Biochemist: The starting design is an antibody Fv against a DUF721 domain-containing protein from Hydrogenophaga sp. How does it sit?

Target: MAVPRTPGCFSLQEAVGAAPALAQLRERADASRRCLELVRPMLPPGLRQQVLAGPIGDGEWCLLVSHAAAAAKLRQLVPAMCDALHANGAQVSAIRIKVQTVGR

Starting Fv: VH: EVQLVESGGGLVQPGGSLRLSCAASGYISKFSGINWVRQAPGKGLEWVGWISTGSRRATYAADFKRRFTFSLDTSKSTAYLQMNSLRAEDTAVYYCAKPGSFDFSGKTTLEVWGQGTLVTVSS VL: DIQMTQSPSSLSASVGDRVTITCSASQDISSVLNWYQQKPGKAPKVLIYFASSLESGVPSRFSGSGSGTDFTLTISSLQPEDFATYYCQQGYIFPWTFGQGTKVEIK

Structure prediction before any mutation:
Amino acid sequence: MAVPRTPGCFSLQEAVGAAPALAQLRERADASRRCLELVRPMLPPGLRQQVLAGPIGDGEWCLLVSHAAAAAKLRQLVPAMCDALHANGAQVSAIRIKVQTVGR
Amino acid sequence: EVQLVESGGGLVQPGGSLRLSCAASGYISKFSGINWVRQAPGKGLEWVGWISTGSRRATYAADFKRRFTFSLDTSKSTAYLQMNSLRAEDTAVYYCAKPGSFDFSGKTTLEVWGQGTLVTVSS
Amino acid sequence: DIQMTQSPSSLSASVGDRVTITCSASQDISSVLNWYQQKPGKAPKVLIYFASSLESGVPSRFSGSGSGTDFTLTISSLQPEDFATYYCQQGYIFPWTFGQGTKVEIK
């Protein structure tokens, strides 16, 4: 079952301890955050604040950005980002860059 | 489970060359890469560099870039460190190491190490 | 290059003592900091990765903390098998660099 099935039904501690599916989602979120921290130093300063960690799984990692221009800049960095991730043991075969409209 | 075994160390004169091997159990192509780390007798650890198993690109710490070359032979599940123009200060135990496997948890560390092989550069 | 400075260089302690080792980076490395234990004649063994995550099979008396430039490894109750040399290592920016090591000796 996916986290969260019924908002407010479980405490975070209960949800994590009670469900293997919730533990897996937490692991994926942690892995995505760590991937972002590993690539963040190679991003230009202006770009760093426009990037959010997205879904990760099956060898794919998604980066979320707010603008198409930022996405274009990130795509140029994908080879370097893959190298940094691989050096740290992340077996990410593809980085997907998606433009996500916040609050719309 | 995964094991790394270095070999090829020994005594060599200054200016000489030596090739170290790092044999991996299983398939080296399943790793993300192989790192080389050395330790001079009684001293700390020094990262020499790494090679990606996918892209075959290598990164070297500056002191080694012109004298050391990494390579892979995936059919033999083996990584190599070619050392040229050896100097007395290159005397060390040389380790190969790999990052942990990453599916969801992510590991940013050198999880599996070989036993090391001693290189002595002396007249 | 990012320089990693450990403190102290060595310490003497008794079984049961709480031991704290610090590691400082010359610039921000986020939380991309690992800790290794090395015994004489052996390869290093990872204890902590990503500053505070405990490697599988490592006893819970080991813990790590910190972010940015200042990091700490703590052994809450030293055991006979913990007498070793400990290294921190940053994996944030190439070239990766290690601290000079901290030797923990029996008092």
């Amino acid at each position: 079952m996916a986290v969260p099935r019924t908002p407010g039904c479980f405490s975070l501690q209960e949800a994590v301890g009670a469900a293997p599916a919730l533990a897996q989602l937490r692991e994926r979120a942690d892995a995505s955050r760590r991937c972002l921290e590993l690539v963040r130093p190679m991003l230009p300063p202006g770009l760093r604040q426009q990037v959010l960690a997205g879904p990760i799984g099956d060898g794919e990692w998604c980066l979320l950005v707010s603008h198409a221009a930022a996405a274009a800049k990130l795509r140029q960095l994908v080879p370097a980002m893959c190298d940094a991730l691989h050096a740290n043991g992340a077996q990410v075969s593809a980085i997907r860059i998606k433009v996500q409209t916040v609050g719309r | 489970e995964v094991q790394l075994v270095e070999s090829g160390g020994g005594l060599v004169q200054p200016g000489g060359s030596l090739r170290l091997s790092c044999a991996a159990s299983g398939y080296i192509s399943k790793f993300s890469g192989i790192n080389w780390v050395r330790q001079a007798p009684g001293k700390g650890l020094e990262w020499v560099g790494w090679i990606s198993t996918g892209s075959r690109r290598a990164t070297y710490a500056a002191d080694f870039k012109r004298r050391f070359t990494f390579s892979l032979d995936t059919s033999k599940s083996t990584a190599y460190l070619q050392m040229n123009s050896l100097r007395a200060e290159d005397t060390a135990v040389y380790y190969c190491a790999k990052p942990g496997s990453f599916d969801f948890s992510g590991k940013t560390t050198l999880e599996v190490w070989g036993q090391g092989t001693l290189v002595t550069v002396s007249s | 290059d990012i320089q990693m400075t450990q403190s102290p260089s060595s310490l003497s302690a008794s079984v049961g003592d709480r031991v704290t080792i610090t590691c400082s980076a010359s610039q921000d490395i986020s939380s991309v900091l690992n800790w290794y234990q090395q015994k004489p004649g052996k390869a290093p063994k990872v204890l902590i990765y990503f500053a505070s995550s405990l490697e599988s099979g490592v006893p819970s008396r080991f813990s790590g903390s910190g972010s940015g430039t200042d990091f700490t490894l703590t052994i809450s109750s030293l055991q006979p098998e913990d007498f070793a040399t400990y290294y921190c290592q940053q994996g944030y920016i190439f070239p990766w660099t290690f601290g000079q090591g901290t030797k923990v000796e029996i008092k």

Structural biologist: These structures and binding outcomes are computational estimates, and none has been measured. Numbering runs sequentially along each chain; antibody residues carry VH or VL, and the rest are the target's.

The Fv straddles two helical stretches. VL Val32, Phe50 and Tyr92 lie along the one bearing Arg34, Glu37, Leu38 and Pro41. On the other, VH Trp50 and VL Trp96 meet Ala87, and VH Arg57 forms a salt bridge with Asp83. VH Phe102 pairs backbone to backbone with Gly89 in the adjoining loop.

Biochemist: VL Val32, in CDR-L1, rests against Leu38. What about glycine in its place?

Structural biologist: Predicted affinity is lower, and the mutant has no reliable pose. Removing the side chain probably uncovers a hydrophobic patch and loosens the loop.

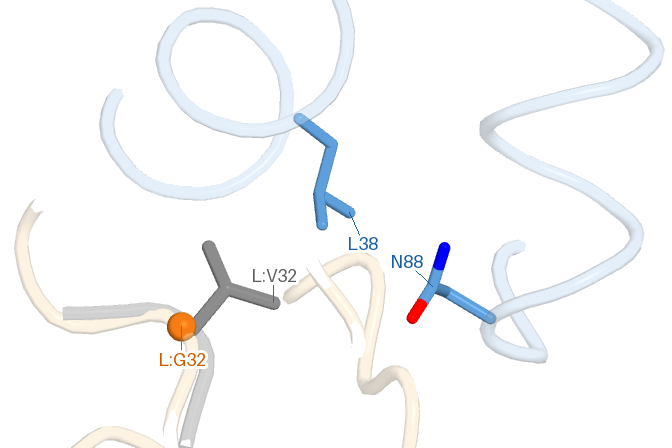
Glycine in place of VL Val32, overlaid on the earlier pose near Leu38 and Asn88, with the old side chain gray, the new residue orange and target residues blue. Only one of the repeated predictions is pictured each time, with dashes for its possible hydrogen bonds; a bond that most other predictions lack is treated as absent in the text.

Biochemist: Take glutamine in place of VH Gly100, which grazes Gly89, with glutamate in place of VL Phe50, which lies against Arg34 and Glu37.

Structural biologist: The pair is predicted to be damaging, and the pose becomes uncertain. Glutamate may be repelled by Glu37, or glutamine may crowd CDR-H3; their effects cannot be separated.

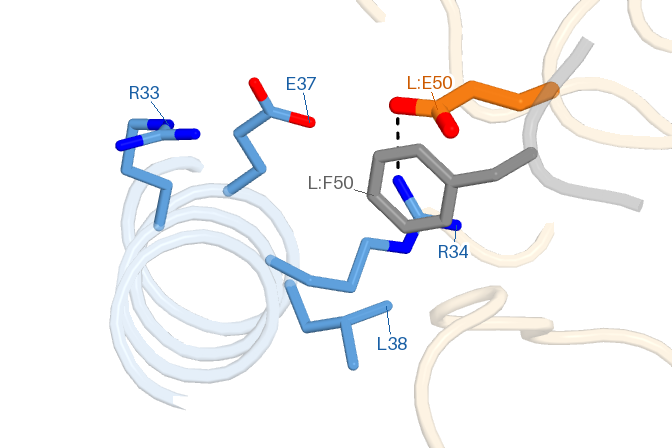
Glutamate in place of VL Phe50, near Arg34, Glu37 and Leu38.

Biochemist: And asparagine in place of VL Gly91, a CDR-L3 residue just brushing Leu38 and Asn88?

Structural biologist: Predicted affinity is much higher, and this mutant becomes the reference. The asparagine hydrogen-bonds to Asn88, while VL Phe50 gains contact with Leu38. A short amide seems to fill unused space and give the target's amide a partner.

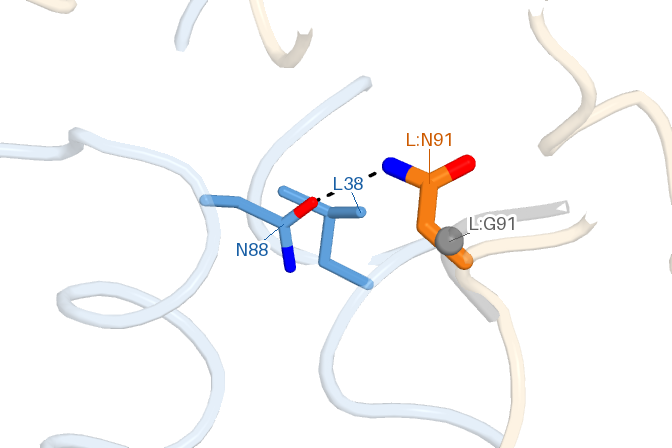
Asparagine in place of VL Gly91, with Leu38 and Asn88.

Biochemist: VH Thr108, in CDR-H3, contacts Leu38 and Asn88 too. How does isoleucine fare there?

Structural biologist: It is predicted to be tolerated, without a gain, so the reference stands. Isoleucine meets the same residues, suggesting that the threonine hydroxyl matters little.

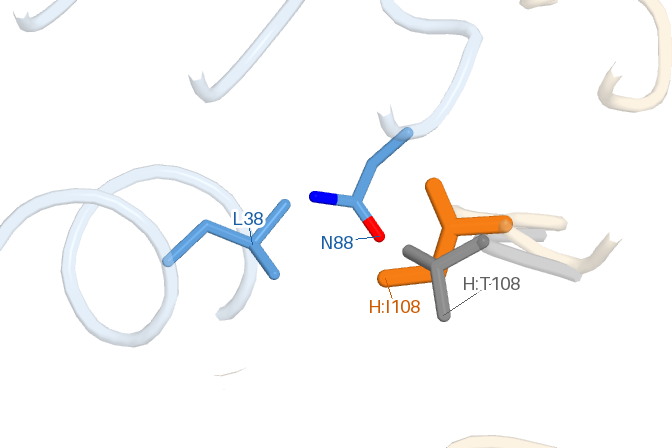
Isoleucine in place of VH Thr108, beside Leu38 and Asn88.

Biochemist: What about leucine in place of that same VH Thr108?

Structural biologist: Predicted affinity hardly moves, and threonine stays. Leucine keeps Leu38 but trades Asn88 for Arg34, which also bonds to the VH Gly106 backbone. The exchange appears to be an even one.

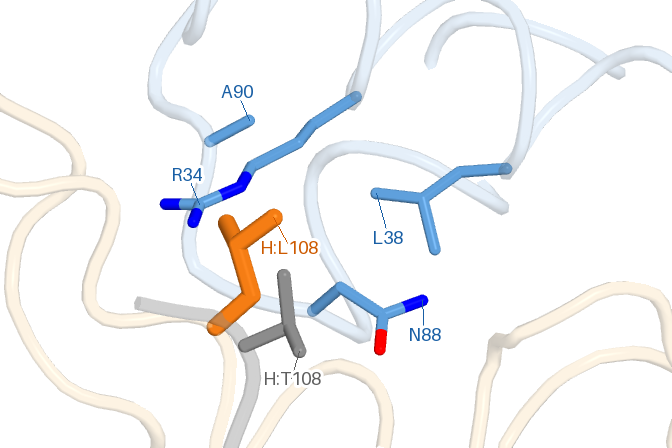
Leucine in place of VH Thr108, among Arg34, Leu38, Asn88 and Ala90.

Biochemist: Consider isoleucine in place of VH Phe31, which skims Gln91 from CDR-H1, plus leucine in place of VL Phe94, which sits on Ala87.

Structural biologist: This mutant has lower predicted affinity than the reference. Neither new residue holds a lasting contact. Smaller aliphatic side chains may fall short of the surface, though either mutation could be responsible.

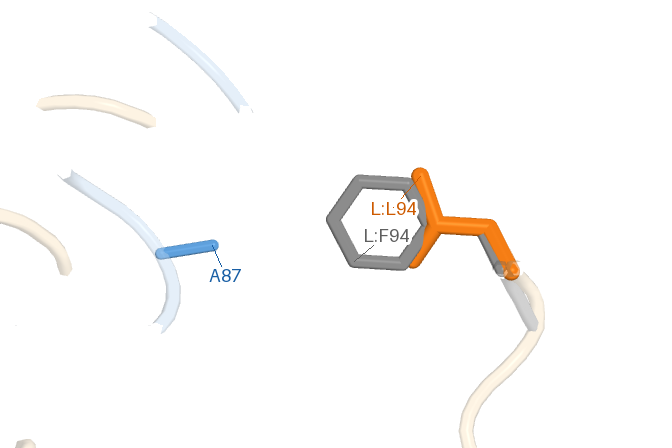
Leucine in place of VL Phe94, near Ala87.

Biochemist: Suppose we have lysine in place of VH Phe31, by Gln91, and tyrosine in place of VH Phe104, which contacts Gln24, Glu27 and Arg28.

Structural biologist: Together they are predicted to be strongly advantageous, and both enter the reference. Lysine lies along His86, Gln91 and Ser93, hydrogen-bonding to Ser93, and tyrosine shifts onto the strand at Ile56 and Gly57. VH Lys30 and Ser32 lose their hydrogen bonds to the target. A long chain with a polar tip plausibly suits that polar loop, but neither mutation can take the credit alone.

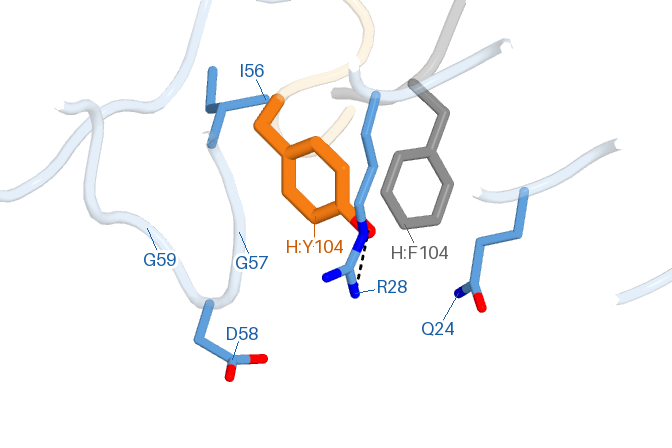
Tyrosine in place of VH Phe104, with the old binder overlaid on the new pose, near Arg28, Ile56, Gly57 and Asp58.

Biochemist: How about alanine in place of VH Gly33, just touching His86, with serine in place of VH Thr108, on Leu38 and Asn88?

Structural biologist: The pair is predicted to be neutral and is not kept. Alanine meets Ala87 and VH Tyr104 picks up Ala31, while serine only grazes Asn88. Small gains and losses may cancel.

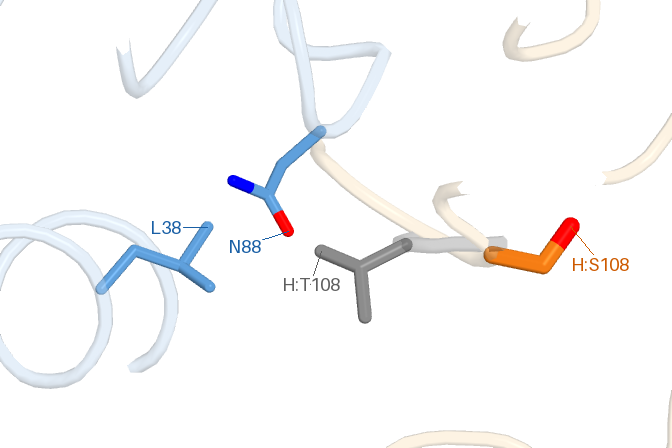
Serine in place of VH Thr108, with Leu38 and Asn88.

Biochemist: VH Lys31 now covers His86, Gln91 and Ser93, and VL Trp96 covers Ala87 and Asn88. What of leucine in place of the lysine and methionine in place of the tryptophan?

Structural biologist: Predicted affinity is far lower. Leucine scarcely reaches Gln91, methionine scarcely reaches Ala87, and VH Ser55 loses a hydrogen bond to Asp83. VH Ser32 and Trp50 regain His86, apparently too little to offset thinner packing at both mutated sites.

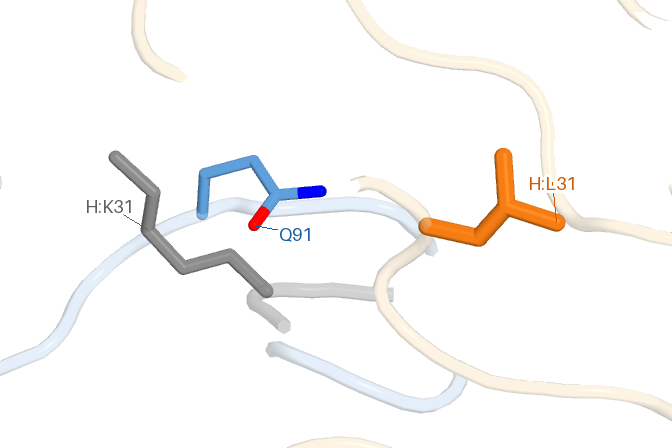
Leucine in place of VH Lys31 near Gln91, with the old binder overlaid on the new pose.

Biochemist: And aspartate in place of VL Tyr92, whose ring lies on Pro41?

Structural biologist: That is predicted to be severely damaging, with no dependable pose. Aromatic rings stack well on proline; aspartate probably forfeits that and brings negative charge near Glu37.

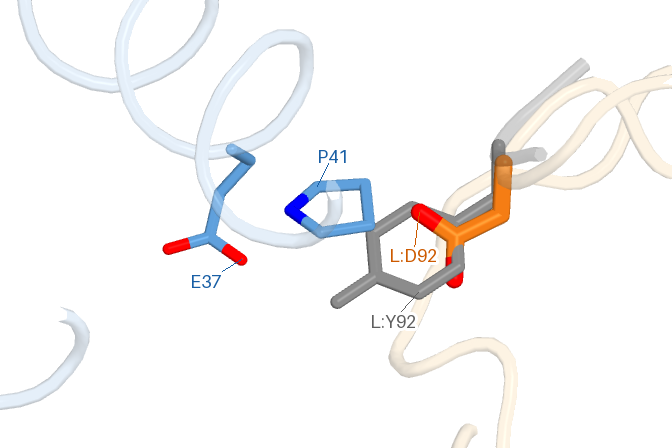
Aspartate in place of VL Tyr92, overlaid on the earlier pose, with Glu37 and Pro41.

Biochemist: VH Ser101, in CDR-H3, makes only glancing contact with Gln91. Does glutamine change anything?

Structural biologist: Predicted affinity is about the same, so serine remains. Glutamine also just brushes Gln91, and its extra length seems to find no partner.

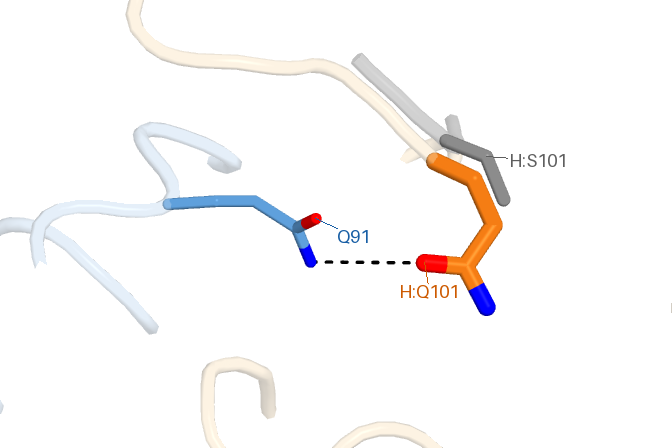
Glutamine in place of VH Ser101, near Gln91.

Biochemist: In CDR-H2, VH Arg57 bonds to the Pro79 backbone as well as Asp83. What happens with threonine in its place?

Structural biologist: The mutation is predicted to be tolerated, leaving the reference as it is. Threonine hydrogen-bonds to Asp83, while VH Tyr104 slips off Ile56. A neutral donor can apparently stand in for the salt bridge.

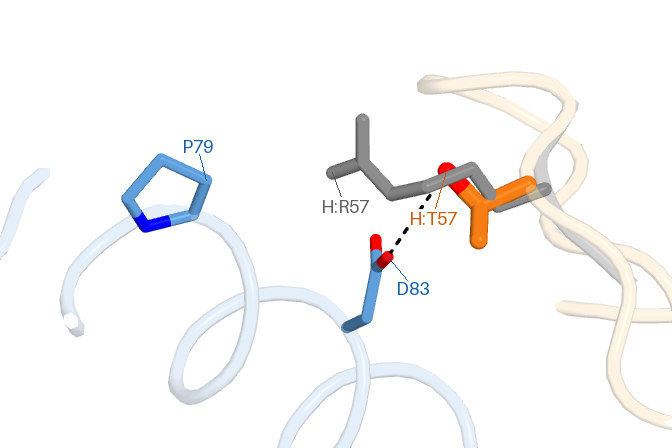
Threonine in place of VH Arg57, with Pro79 and Asp83.

Biochemist: What about arginine in place of VH Leu110, a CDR-H3 residue with no stable target contact?

Structural biologist: Predicted affinity is higher, making this the new reference. Arginine has no stable contact either. VH Pro99 moves from Gly89 to Ala87 and VH Ser101 settles on Gly89 and Gln91, while VH Lys31 loses its Ser93 bond and VH Thr108 leaves Leu38. The loop may be repositioned indirectly, but the contacts do not clearly explain the gain.

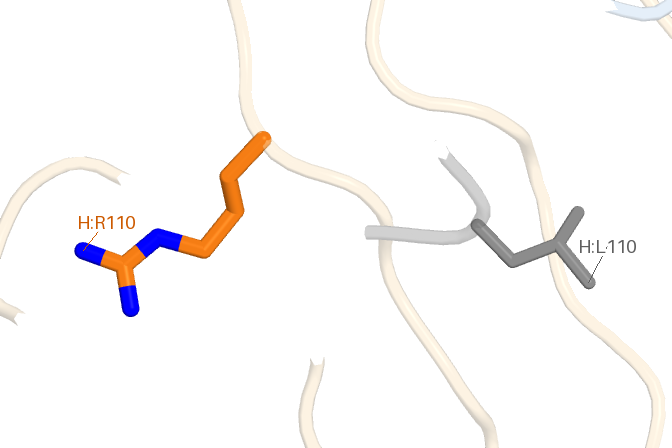
Arginine in place of VH Leu110, with the old binder overlaid on the new pose and no target residue close enough to draw.

Biochemist: VH Tyr104 now touches Arg28, Ile56 and Gly57 and hydrogen-bonds to Asp58. What does glycine do there?

Structural biologist: Little changes in predicted affinity, and tyrosine is retained. Glycine makes a backbone-to-backbone bond with Arg28, and VL Ser53 bonds to Arg34. Such adjustments may make up for the missing ring.

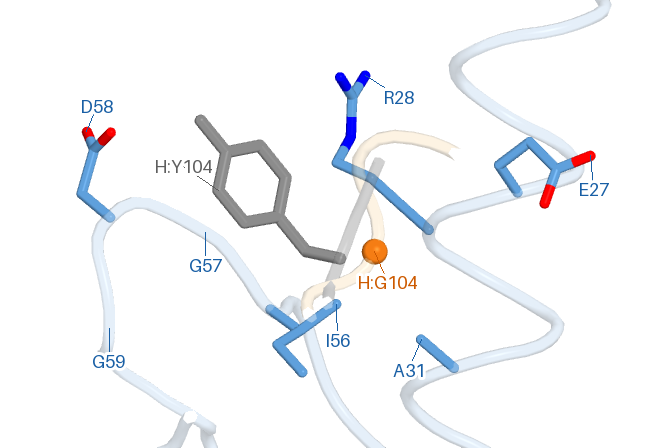
Glycine in place of VH Tyr104, near Arg28, Ile56, Gly57 and Asp58.

Biochemist: And isoleucine in place of VH Gly106, which skims Glu27?

Structural biologist: It is predicted to be neutral and is not carried forward. Isoleucine rests on Glu27 and VH Lys31 recovers its Ser93 bond, but VH Phe102 loses Arg34 and Leu38, perhaps cancelling the benefit.

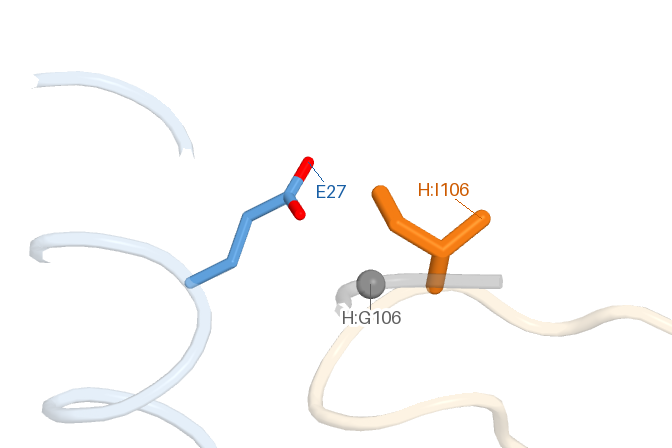
Isoleucine in place of VH Gly106, beside Glu27.

Biochemist: Take tryptophan in place of VH Lys31, which spans His86 and Gln91 through Ser93, with leucine in place of VL Phe50, on Arg34 and Leu38.

Structural biologist: The pair is predicted to be tolerated but does not displace the reference. Tryptophan covers the same residues and keeps the backbone bond to Gln91, suggesting that reach matters more than charge. Leucine holds only Arg34, and CDR-L1 loses contacts with Glu37.

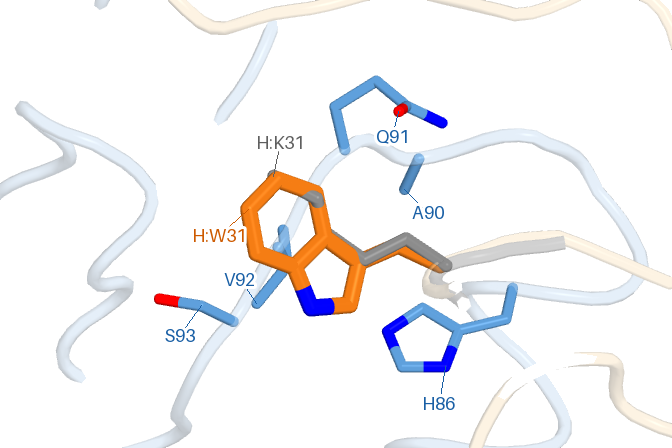
Tryptophan in place of VH Lys31, with His86, Gln91, Val92 and Ser93.

Biochemist: Which design comes out best overall?

Structural biologist: The one with asparagine in place of VL Gly91, lysine in place of VH Phe31, tyrosine in place of VH Phe104 and arginine in place of VH Leu110. Its interface is confidently modelled, and its predicted affinity is far higher than at the start.

Final Fv: VH: EVQLVESGGGLVQPGGSLRLSCAASGYISKKSGINWVRQAPGKGLEWVGWISTGSRRATYAADFKRRFTFSLDTSKSTAYLQMNSLRAEDTAVYYCAKPGSFDYSGKTTREVWGQGTLVTVSS VL: DIQMTQSPSSLSASVGDRVTITCSASQDISSVLNWYQQKPGKAPKVLIYFASSLESGVPSRFSGSGSGTDFTLTISSLQPEDFATYYCQQNYIFPWTFGQGTKVEIK

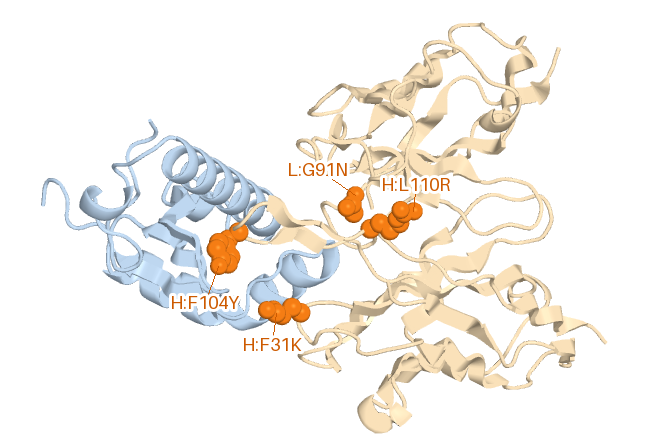
The whole final complex, with the target pale blue, the binder pale orange and side chains that differ from the start as orange spheres.

Biochemist: So what does this target want from a binder?

Structural biologist: The predictions favor a short amide at VL 91 for Asn88, a hydrophobic side chain at VL 32 for Leu38, and an aromatic ring at VL 92 for Pro41. VH Phe102, never varied, ties the first helix to the Gly89 loop.

Less certainly, since the evidence comes from paired mutations, they favor lysine or tryptophan at VH 31 to reach along Gln91 to Ser93, and aromatics at VL 94 and 96 beside Ala87. Either arginine or threonine at VH 57 serves Asp83, and arginine is preferred to leucine at VH 110, away from the contact surface. VH 101, 104, 106 and 108 accept the changes tried. The predictions argue against acidic residues near Glu37 and against stripping away the side chains that cover VL's hydrophobic footholds, Leu38 and Pro41.